Reshaping a minibinder against a VOC family protein

The starting design is a 64-residue minibinder with four helices, set against a VOC family protein from a Berkelbacteria bacterium.

Target sequence: MDSIVHFEIPVNVPKEAKKFYNEVFGWNISQWGQQEYWMAVTTEVDEQSQRPKNPGAINGGIFKREGVFKGPIVTIAVADIETALSKIEVAGGKKVRGKEPVGEMGWTAYFEDNQGNLMGLWQSKA

Starting binder: DMKDVTDEELLEALEKYYKKHPSKAVKSAIELVKNKDIRGAWLGISITEGNIGEFLKIIKEVQQ

Co-folded model of the target and the binder:
């Protein structure tokens, strides 16, 4: 079973989006660096363990809307991106952006499901 | 309520976190930040690091 591990939300006006998600849902959102990319923290931390209090809570990124990124994207962790992309193609989806490295931590890809939704993939490096 | 984080603050926080929790993932995130790939650094850290609360606390300390 392949789980959702991350999300990304494209926005038109980052200041307004930050205020919205903070005020309505209590998310902690901060811009990292000088790029138009914001870290979105959605979970409280257990004081003793320093780990998320809510099992299954995921954190994400917020970024200025661009290109094909029209709506929220969830990222699914898979054992092997190429295998997942092959299964996706057979099942009626399509690759949008192929396997790309993320430093030495893993790889990402993007696909469109058979419903027209843009989705992400993650593969951890062993 | 977190403040925005500069590249310098982020690197300092990652290096302090690495000292306490050395890992290839954190080392890679440091290099990604140095190369201006903030999205990649966060994506990898958010997925791989179980001690996310401690990292966020270190960021707040660095900003003081």
């Amino acid at each position: 079973m392949d789980s959702i591990v991350h999300f990304e939300i494209p926005v038109n006006v980052p200041k307004e989006a930050k205020k919205f998600y903070n005020e309505v849902f209590g998310w902690n959102i901060s811009q990292w660096g000088q790029q138009e990319y914001w870290m979105a923290v959605t979970t409280e931390v257990d004081e003793q363990s320093q780990r998320p209090k809510n099992p299954g809570a995921i954190n994400g990124g917020i970024f200025k809307r661009e290109g094909v990124f029209k709506g929220p994207i969830v990222t699914i962790a898979v054992a092997d991106i190429e295998t997942a992309l092959s299964k996706i193609e057979v099942a009626g989806g399509k690759k949008v952006r192929g396997k790309e490295p993320v430093g030495e931590m893993g790889w990402t890809a993007y696909f469109e499901d058979n419903q027209g939704n843009l989705m992400g993939l993650w593969q951890s490096k062993a | 309520d977190m403040k925005d984080v500069t590249d310098e603050e982020l690197l300092e926080a990652l290096e302090k976190y690495y000292k306490k929790h050395p890992s290839k993932a954190v080392k890679s995130a440091i290099e990604l930040v140095k190369n201006k790939d903030i999205r990649g650094a966060w994506l990898g850290i958010s997925i791989t690091e179980g001690n996310i609360g401690e990292f966020l606390k270190i960021i707040k300390e660095v900003q003081q």

The binder's third helix lies across the target's strands, with binder R39, W42, L43 and I47 facing target H6, E8, Y37, M39 and W122. The binder's opening loop runs beside target Q31 to G33, its second helix meets target V102 to M105, and its fourth reaches target Q50 and P52. All structures and binding effects here are computed predictions, and none has been measured. Each variant changes the binder and is compared with the current lead, the best design so far.

1. Q: What does M2L+I38F do to the starting design? A: Computed binding goes up, and this becomes the current lead. In helix 3, binder F38 keeps the contacts with target W32 and Q35 and adds G33, plausibly because a flat ring covers more of that loop. Binder L2 only grazes target M39, which the methionine rested against. Neither change is tested alone, so the credit stays with the pair.

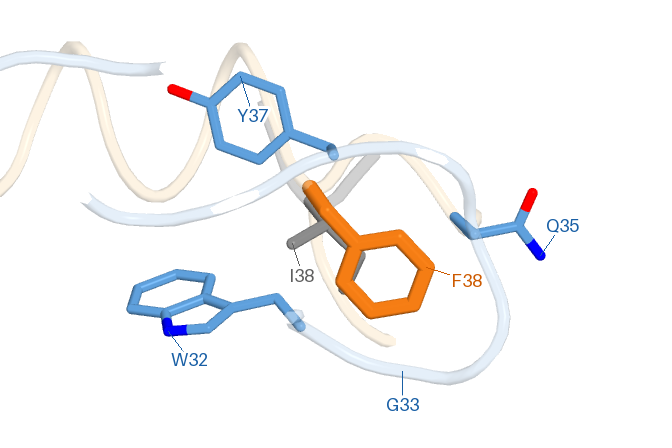
I38F beside target W32, G33, Q35 and Y37, with the old side chain gray, the new one orange and target residues blue. Only one of the repeated predictions is pictured each time, with dashes for its possible hydrogen bonds; the text counts only contacts that most of the models share.

2. Q: How does E9Q fare? A: It is predicted to be harmless but no help, so the lead stays. Binder position 9, in helix 1, makes no lasting target contact with or without its charge.

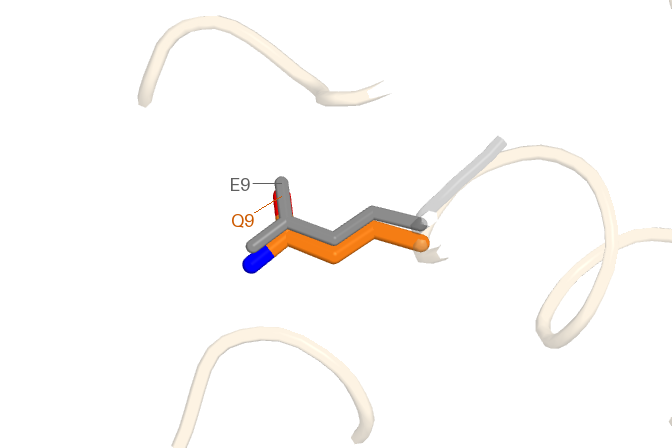
E9Q, with no target residue near enough to draw.

3. Q: What about F38Y? A: The modelled interaction is about as strong, and the lead keeps F38. Binder Y38 covers the same target loop and also touches target Y37. Either ring seems to suit the site.

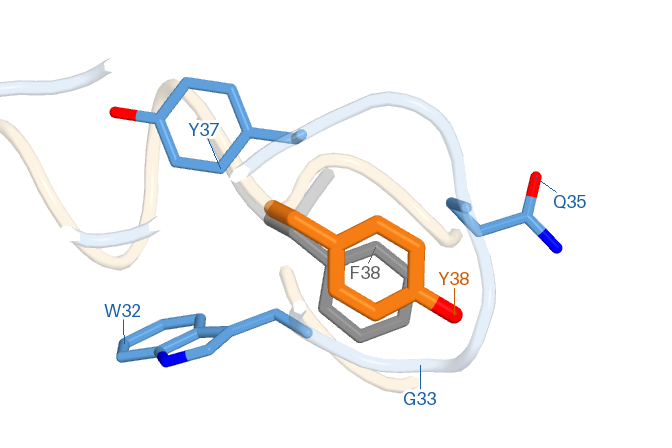
F38Y with target W32, G33, Q35 and Y37.

4. Q: What happens with R39K? A: Computed binding holds level, and R39 stays. Binder K39 retains the salt bridge to target E8, the hydrogen bond to Y110 and the contact with Y37. It gives up a bridge to target E66 but also escapes the like charge of target R97, effects that may cancel.

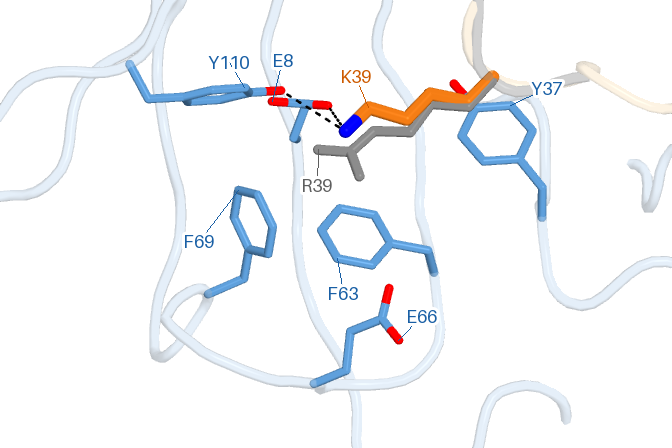
R39K among target E8, Y37, E66 and Y110.

5. Q: How does L2S+L32F+G40V+W42L compare? A: It comes out far behind in the prediction and is dropped. The model cannot place this binder reliably, so its new contacts are unknown. In the lead, binder W42 lies against target W32, Y37 and M39 and hydrogen-bonds to the G60 backbone, a bond leucine's side chain cannot make. Valine might also crowd binder position 40, near target V102. Both are suspects only.

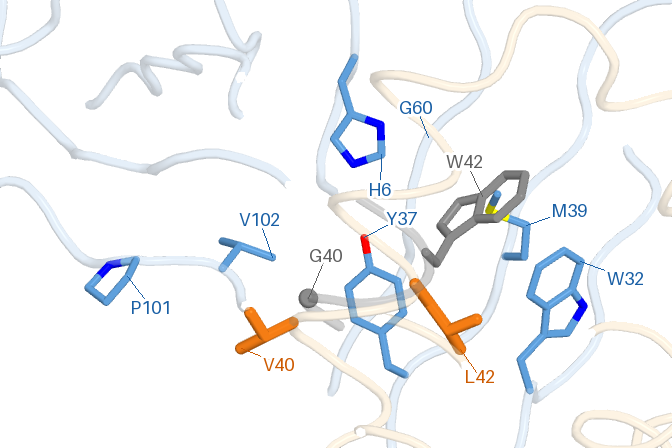
W42L and G40V with target W32, Y37, M39, G60 and V102.

6. Q: And L32F+R39W+L43I? A: The modelled interaction gets weaker, leaving the lead in place. Binder W39 touches target V102 and T108 and hydrogen-bonds to E8, but the salt bridges and the bond to Y110 are gone. Binder I43 loses target T108, while binder F32 adds M105. The added nonpolar contact may not repay the lost charge pairing.

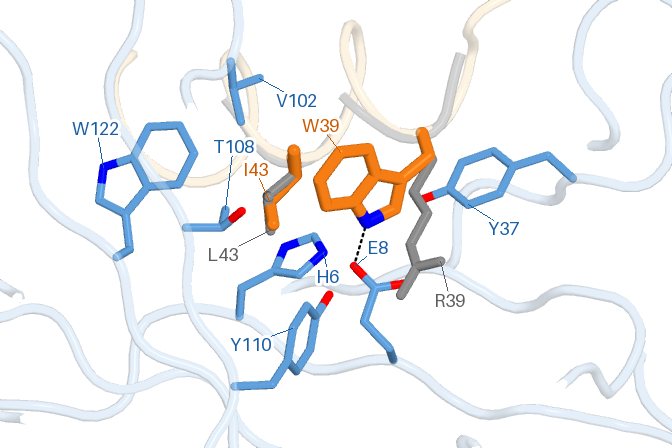
R39W and L43I near target H6, E8, T108, Y110 and W122.

7. Q: What is the effect of V5I in the binder's opening loop? A: Predicted binding is essentially unchanged, and so is the lead. Binder I5 touches target W32 and keeps the hydrogen bonds to Q31 and G33. Those join backbone to backbone, which may be why the swap matters little.

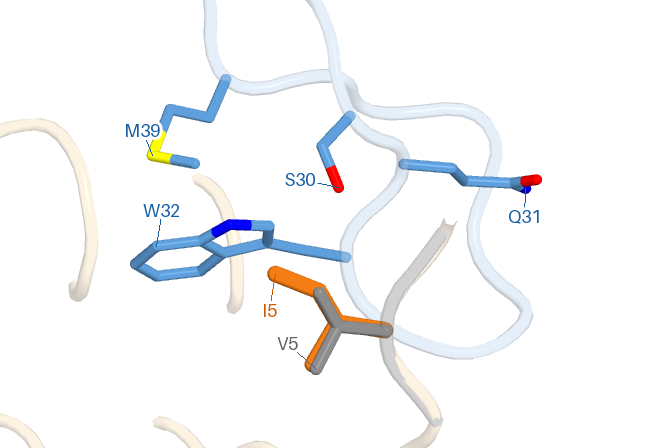
V5I alongside target S30, Q31, W32 and M39.

8. Q: Where does E49Q land? A: It comes out ahead in the prediction and becomes the current lead. Neither side chain at this helix 4 position holds a steady target contact. Elsewhere, binder V5 meets target W32 and binder S28 meets G103. Removing the charge may help indirectly, but the contacts offer no clear explanation.

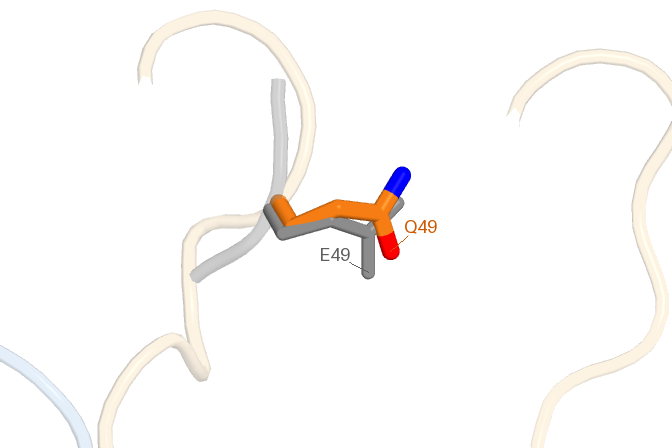
E49Q, with no target residue within drawing range.

9. Q: What follows from F38S+L43M+I52D? A: Computed binding goes down, and the set is discarded. Binder S38 hydrogen-bonds to the target W32 backbone but loses G33. Binder D52 gives up both the contact with target P52 and a backbone bond to Q50, while binder M43 extends to target E8. Replacing greasy side chains with small polar ones at 38 and 52 is a plausible cost.

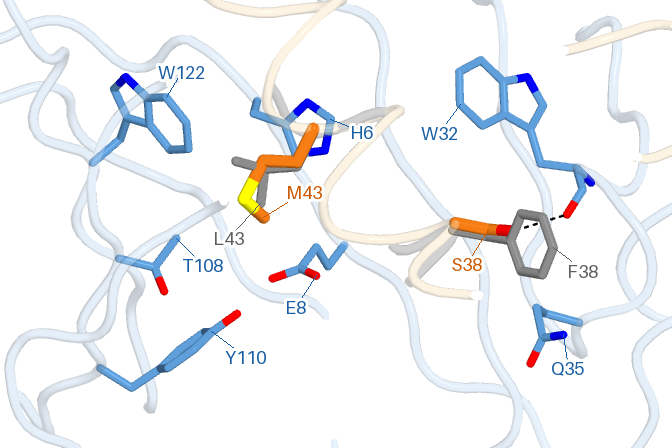
L43M and F38S with target H6, E8, W32, Q35 and W122.

10. Q: How about V5L+E9Q+L43M? A: The modelled interaction gets stronger, and all three changes enter the lead. Binder L5 keeps valine's contacts, and Q9 remains away from the target. The flexible binder M43 holds target H6, T108 and W122 and reaches E8. That reach may contribute, but L43M was also in the previous, losing variant and is never tested alone.

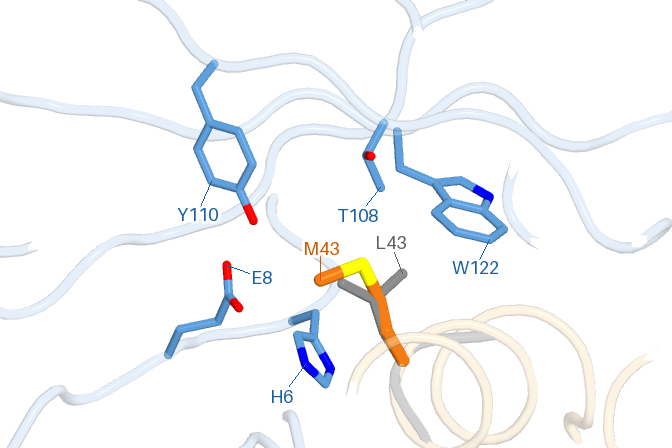
L43M facing target H6, E8, T108, Y110 and W122.

11. Q: What does L5V+T48N bring? A: The pair is predicted to be very harmful and is not kept. Binder V5 makes the same contacts as leucine, and N48, in the loop after helix 3, loses threonine's faint touch on target M105, W122 and S124. Binder S28, F38 and M43 also shed contacts. These small shifts do not explain so large a fall.

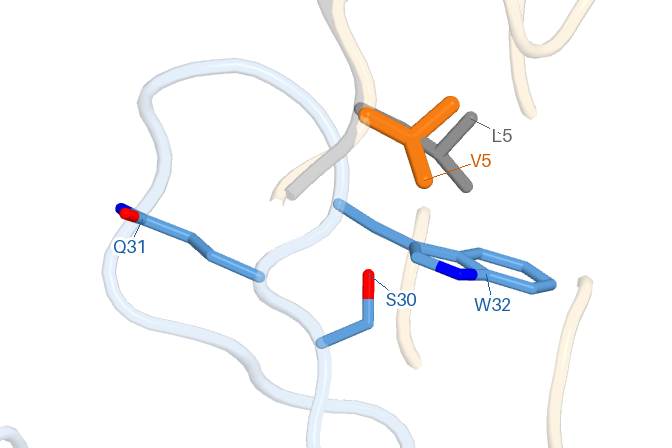
L5V next to target S30, Q31 and W32.

12. Q: How does I47F+I52N+G53A do? A: Computed binding drops sharply, with no trustworthy placement of the binder, so the lead stands. In the lead, binder I47 nestles against target V5, H6 and W122, where a ring may be too bulky. Binder I52 and G53 bond to the target Q50 backbone, an arrangement the other changes could disturb.

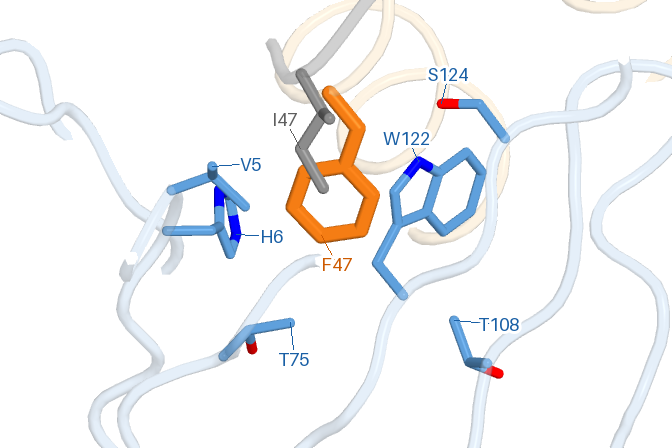
I47F with target V5, H6, T75 and W122.

13. Q: What comes of D7Q+T48N+I52L+E54F? A: Computed binding rises, making this the current lead. Binder L52 trades its backbone bond to target Q50 for contact with V45 and keeps P52, while binder F54 still holds Q50. Binder Q49 now touches target P52 and hydrogen-bonds to the A57 backbone. A better seated helix 4 is a reasonable inference, since binder Q7 and N48 make little or no contact. T48N is evidently tolerable in this company.

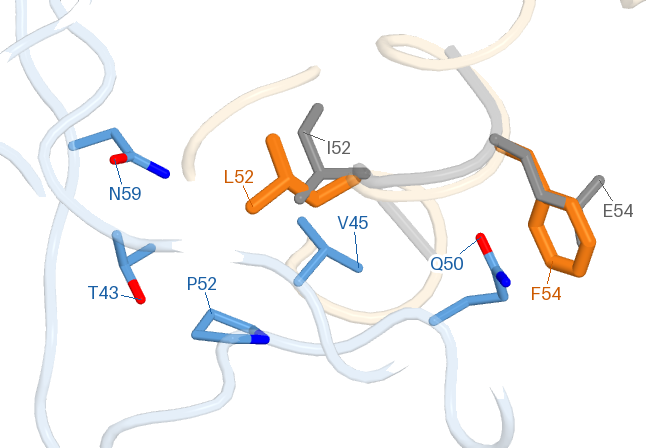
I52L and E54F near target V45, Q50 and P52.

14. Q: What is the result of L2H+L10F+R39A+F55V? A: The modelled interaction gets much weaker, and nothing is carried forward. Binder H2 gains a hydrogen bond to target N28, and F10 still meets W32. However, binder A39 cannot pair with target E8 or Y110, and binder V55 and L5 both lose target W32. Those losses probably outweigh the new bond.

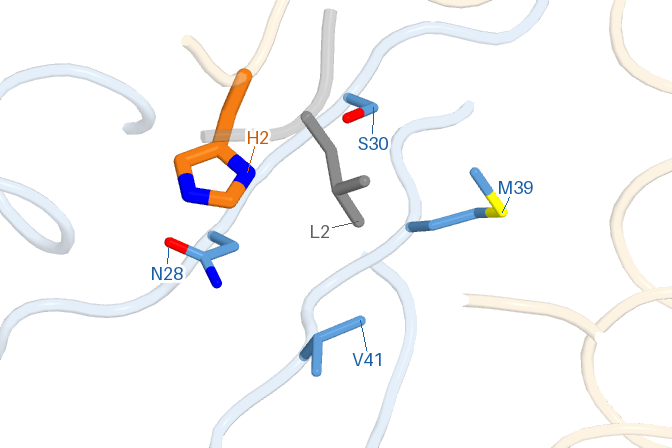
L2H beside target N28, S30, M39 and V41.

15. Q: How does D4S+S28A+F38Y+R39S compare? A: It falls behind in the prediction and is set aside. Binder S4 loses the salt bridge to target K18 and the bond to Q31, A28 loses the bond to target E104, and S39 lets go of target E8 and Y110. F38Y was neutral alone, so these missing polar links are the likelier cause.

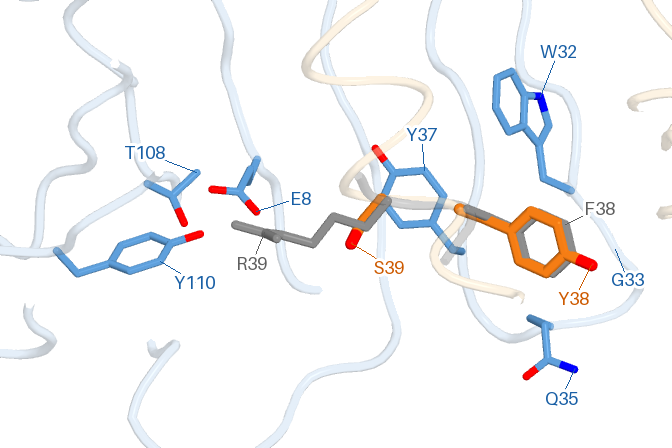
F38Y and R39S with target E8, W32, Q35, Y37 and Y110.

16. Q: What does K3N+L10K+I47V do? A: Computed binding goes down steeply, and the lead is retained. The shorter binder V47 no longer reaches target H6. Binder K10 hydrogen-bonds to the target Q31 backbone but puts a charge beside W32. Binder N3 and L5 lose their backbone bonds to target S30 and Q31, suggesting a loosened opening loop.

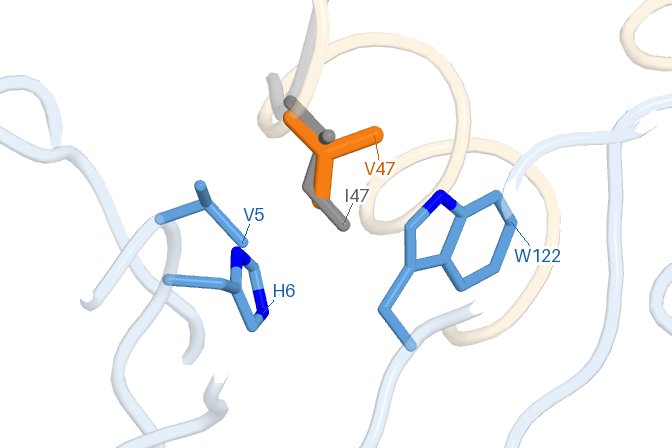
I47V against target V5, H6 and W122.

The best design overall is variant 13, far ahead of the start in predicted binding and with a confidently modelled interface. It carries M2L+V5L+D7Q+E9Q+I38F+L43M+T48N+E49Q+I52L+E54F.

Final binder: DLKDLTQEQLLEALEKYYKKHPSKAVKSAIELVKNKDFRGAWMGISINQGNLGFFLKIIKEVQQ

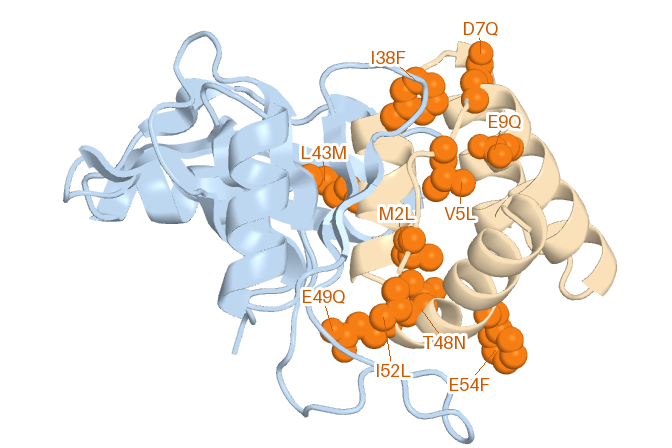
The whole final complex, with the target pale blue, the binder pale orange and side chains that differ from the start as orange spheres.

So what does this target want? The predictions favor a nonpolar collar around target W32, built from binder L5, L10, W42, F55 and an aromatic ring at 38. Along helix 3, they favor arginine or lysine at binder 39 facing target E8 and Y110, with M43 and I47 against target H6 and W122. In helix 4, they favor neutral glutamine at binder 49 and leucine at 52 against target V45 and P52, accompanied by F54 at target Q50. At the edges, the best design keeps binder D4 paired with target K18, binder S28 bonded to target E104, and the opening loop's backbone bonds.

The predictions disfavor variants that remove the positive charge at binder 39, shrink 42 or 55, resize 47, or put polar side chains at 10, 38 or 52. Each of these changes came bundled with others, so they are cautions rather than isolated effects.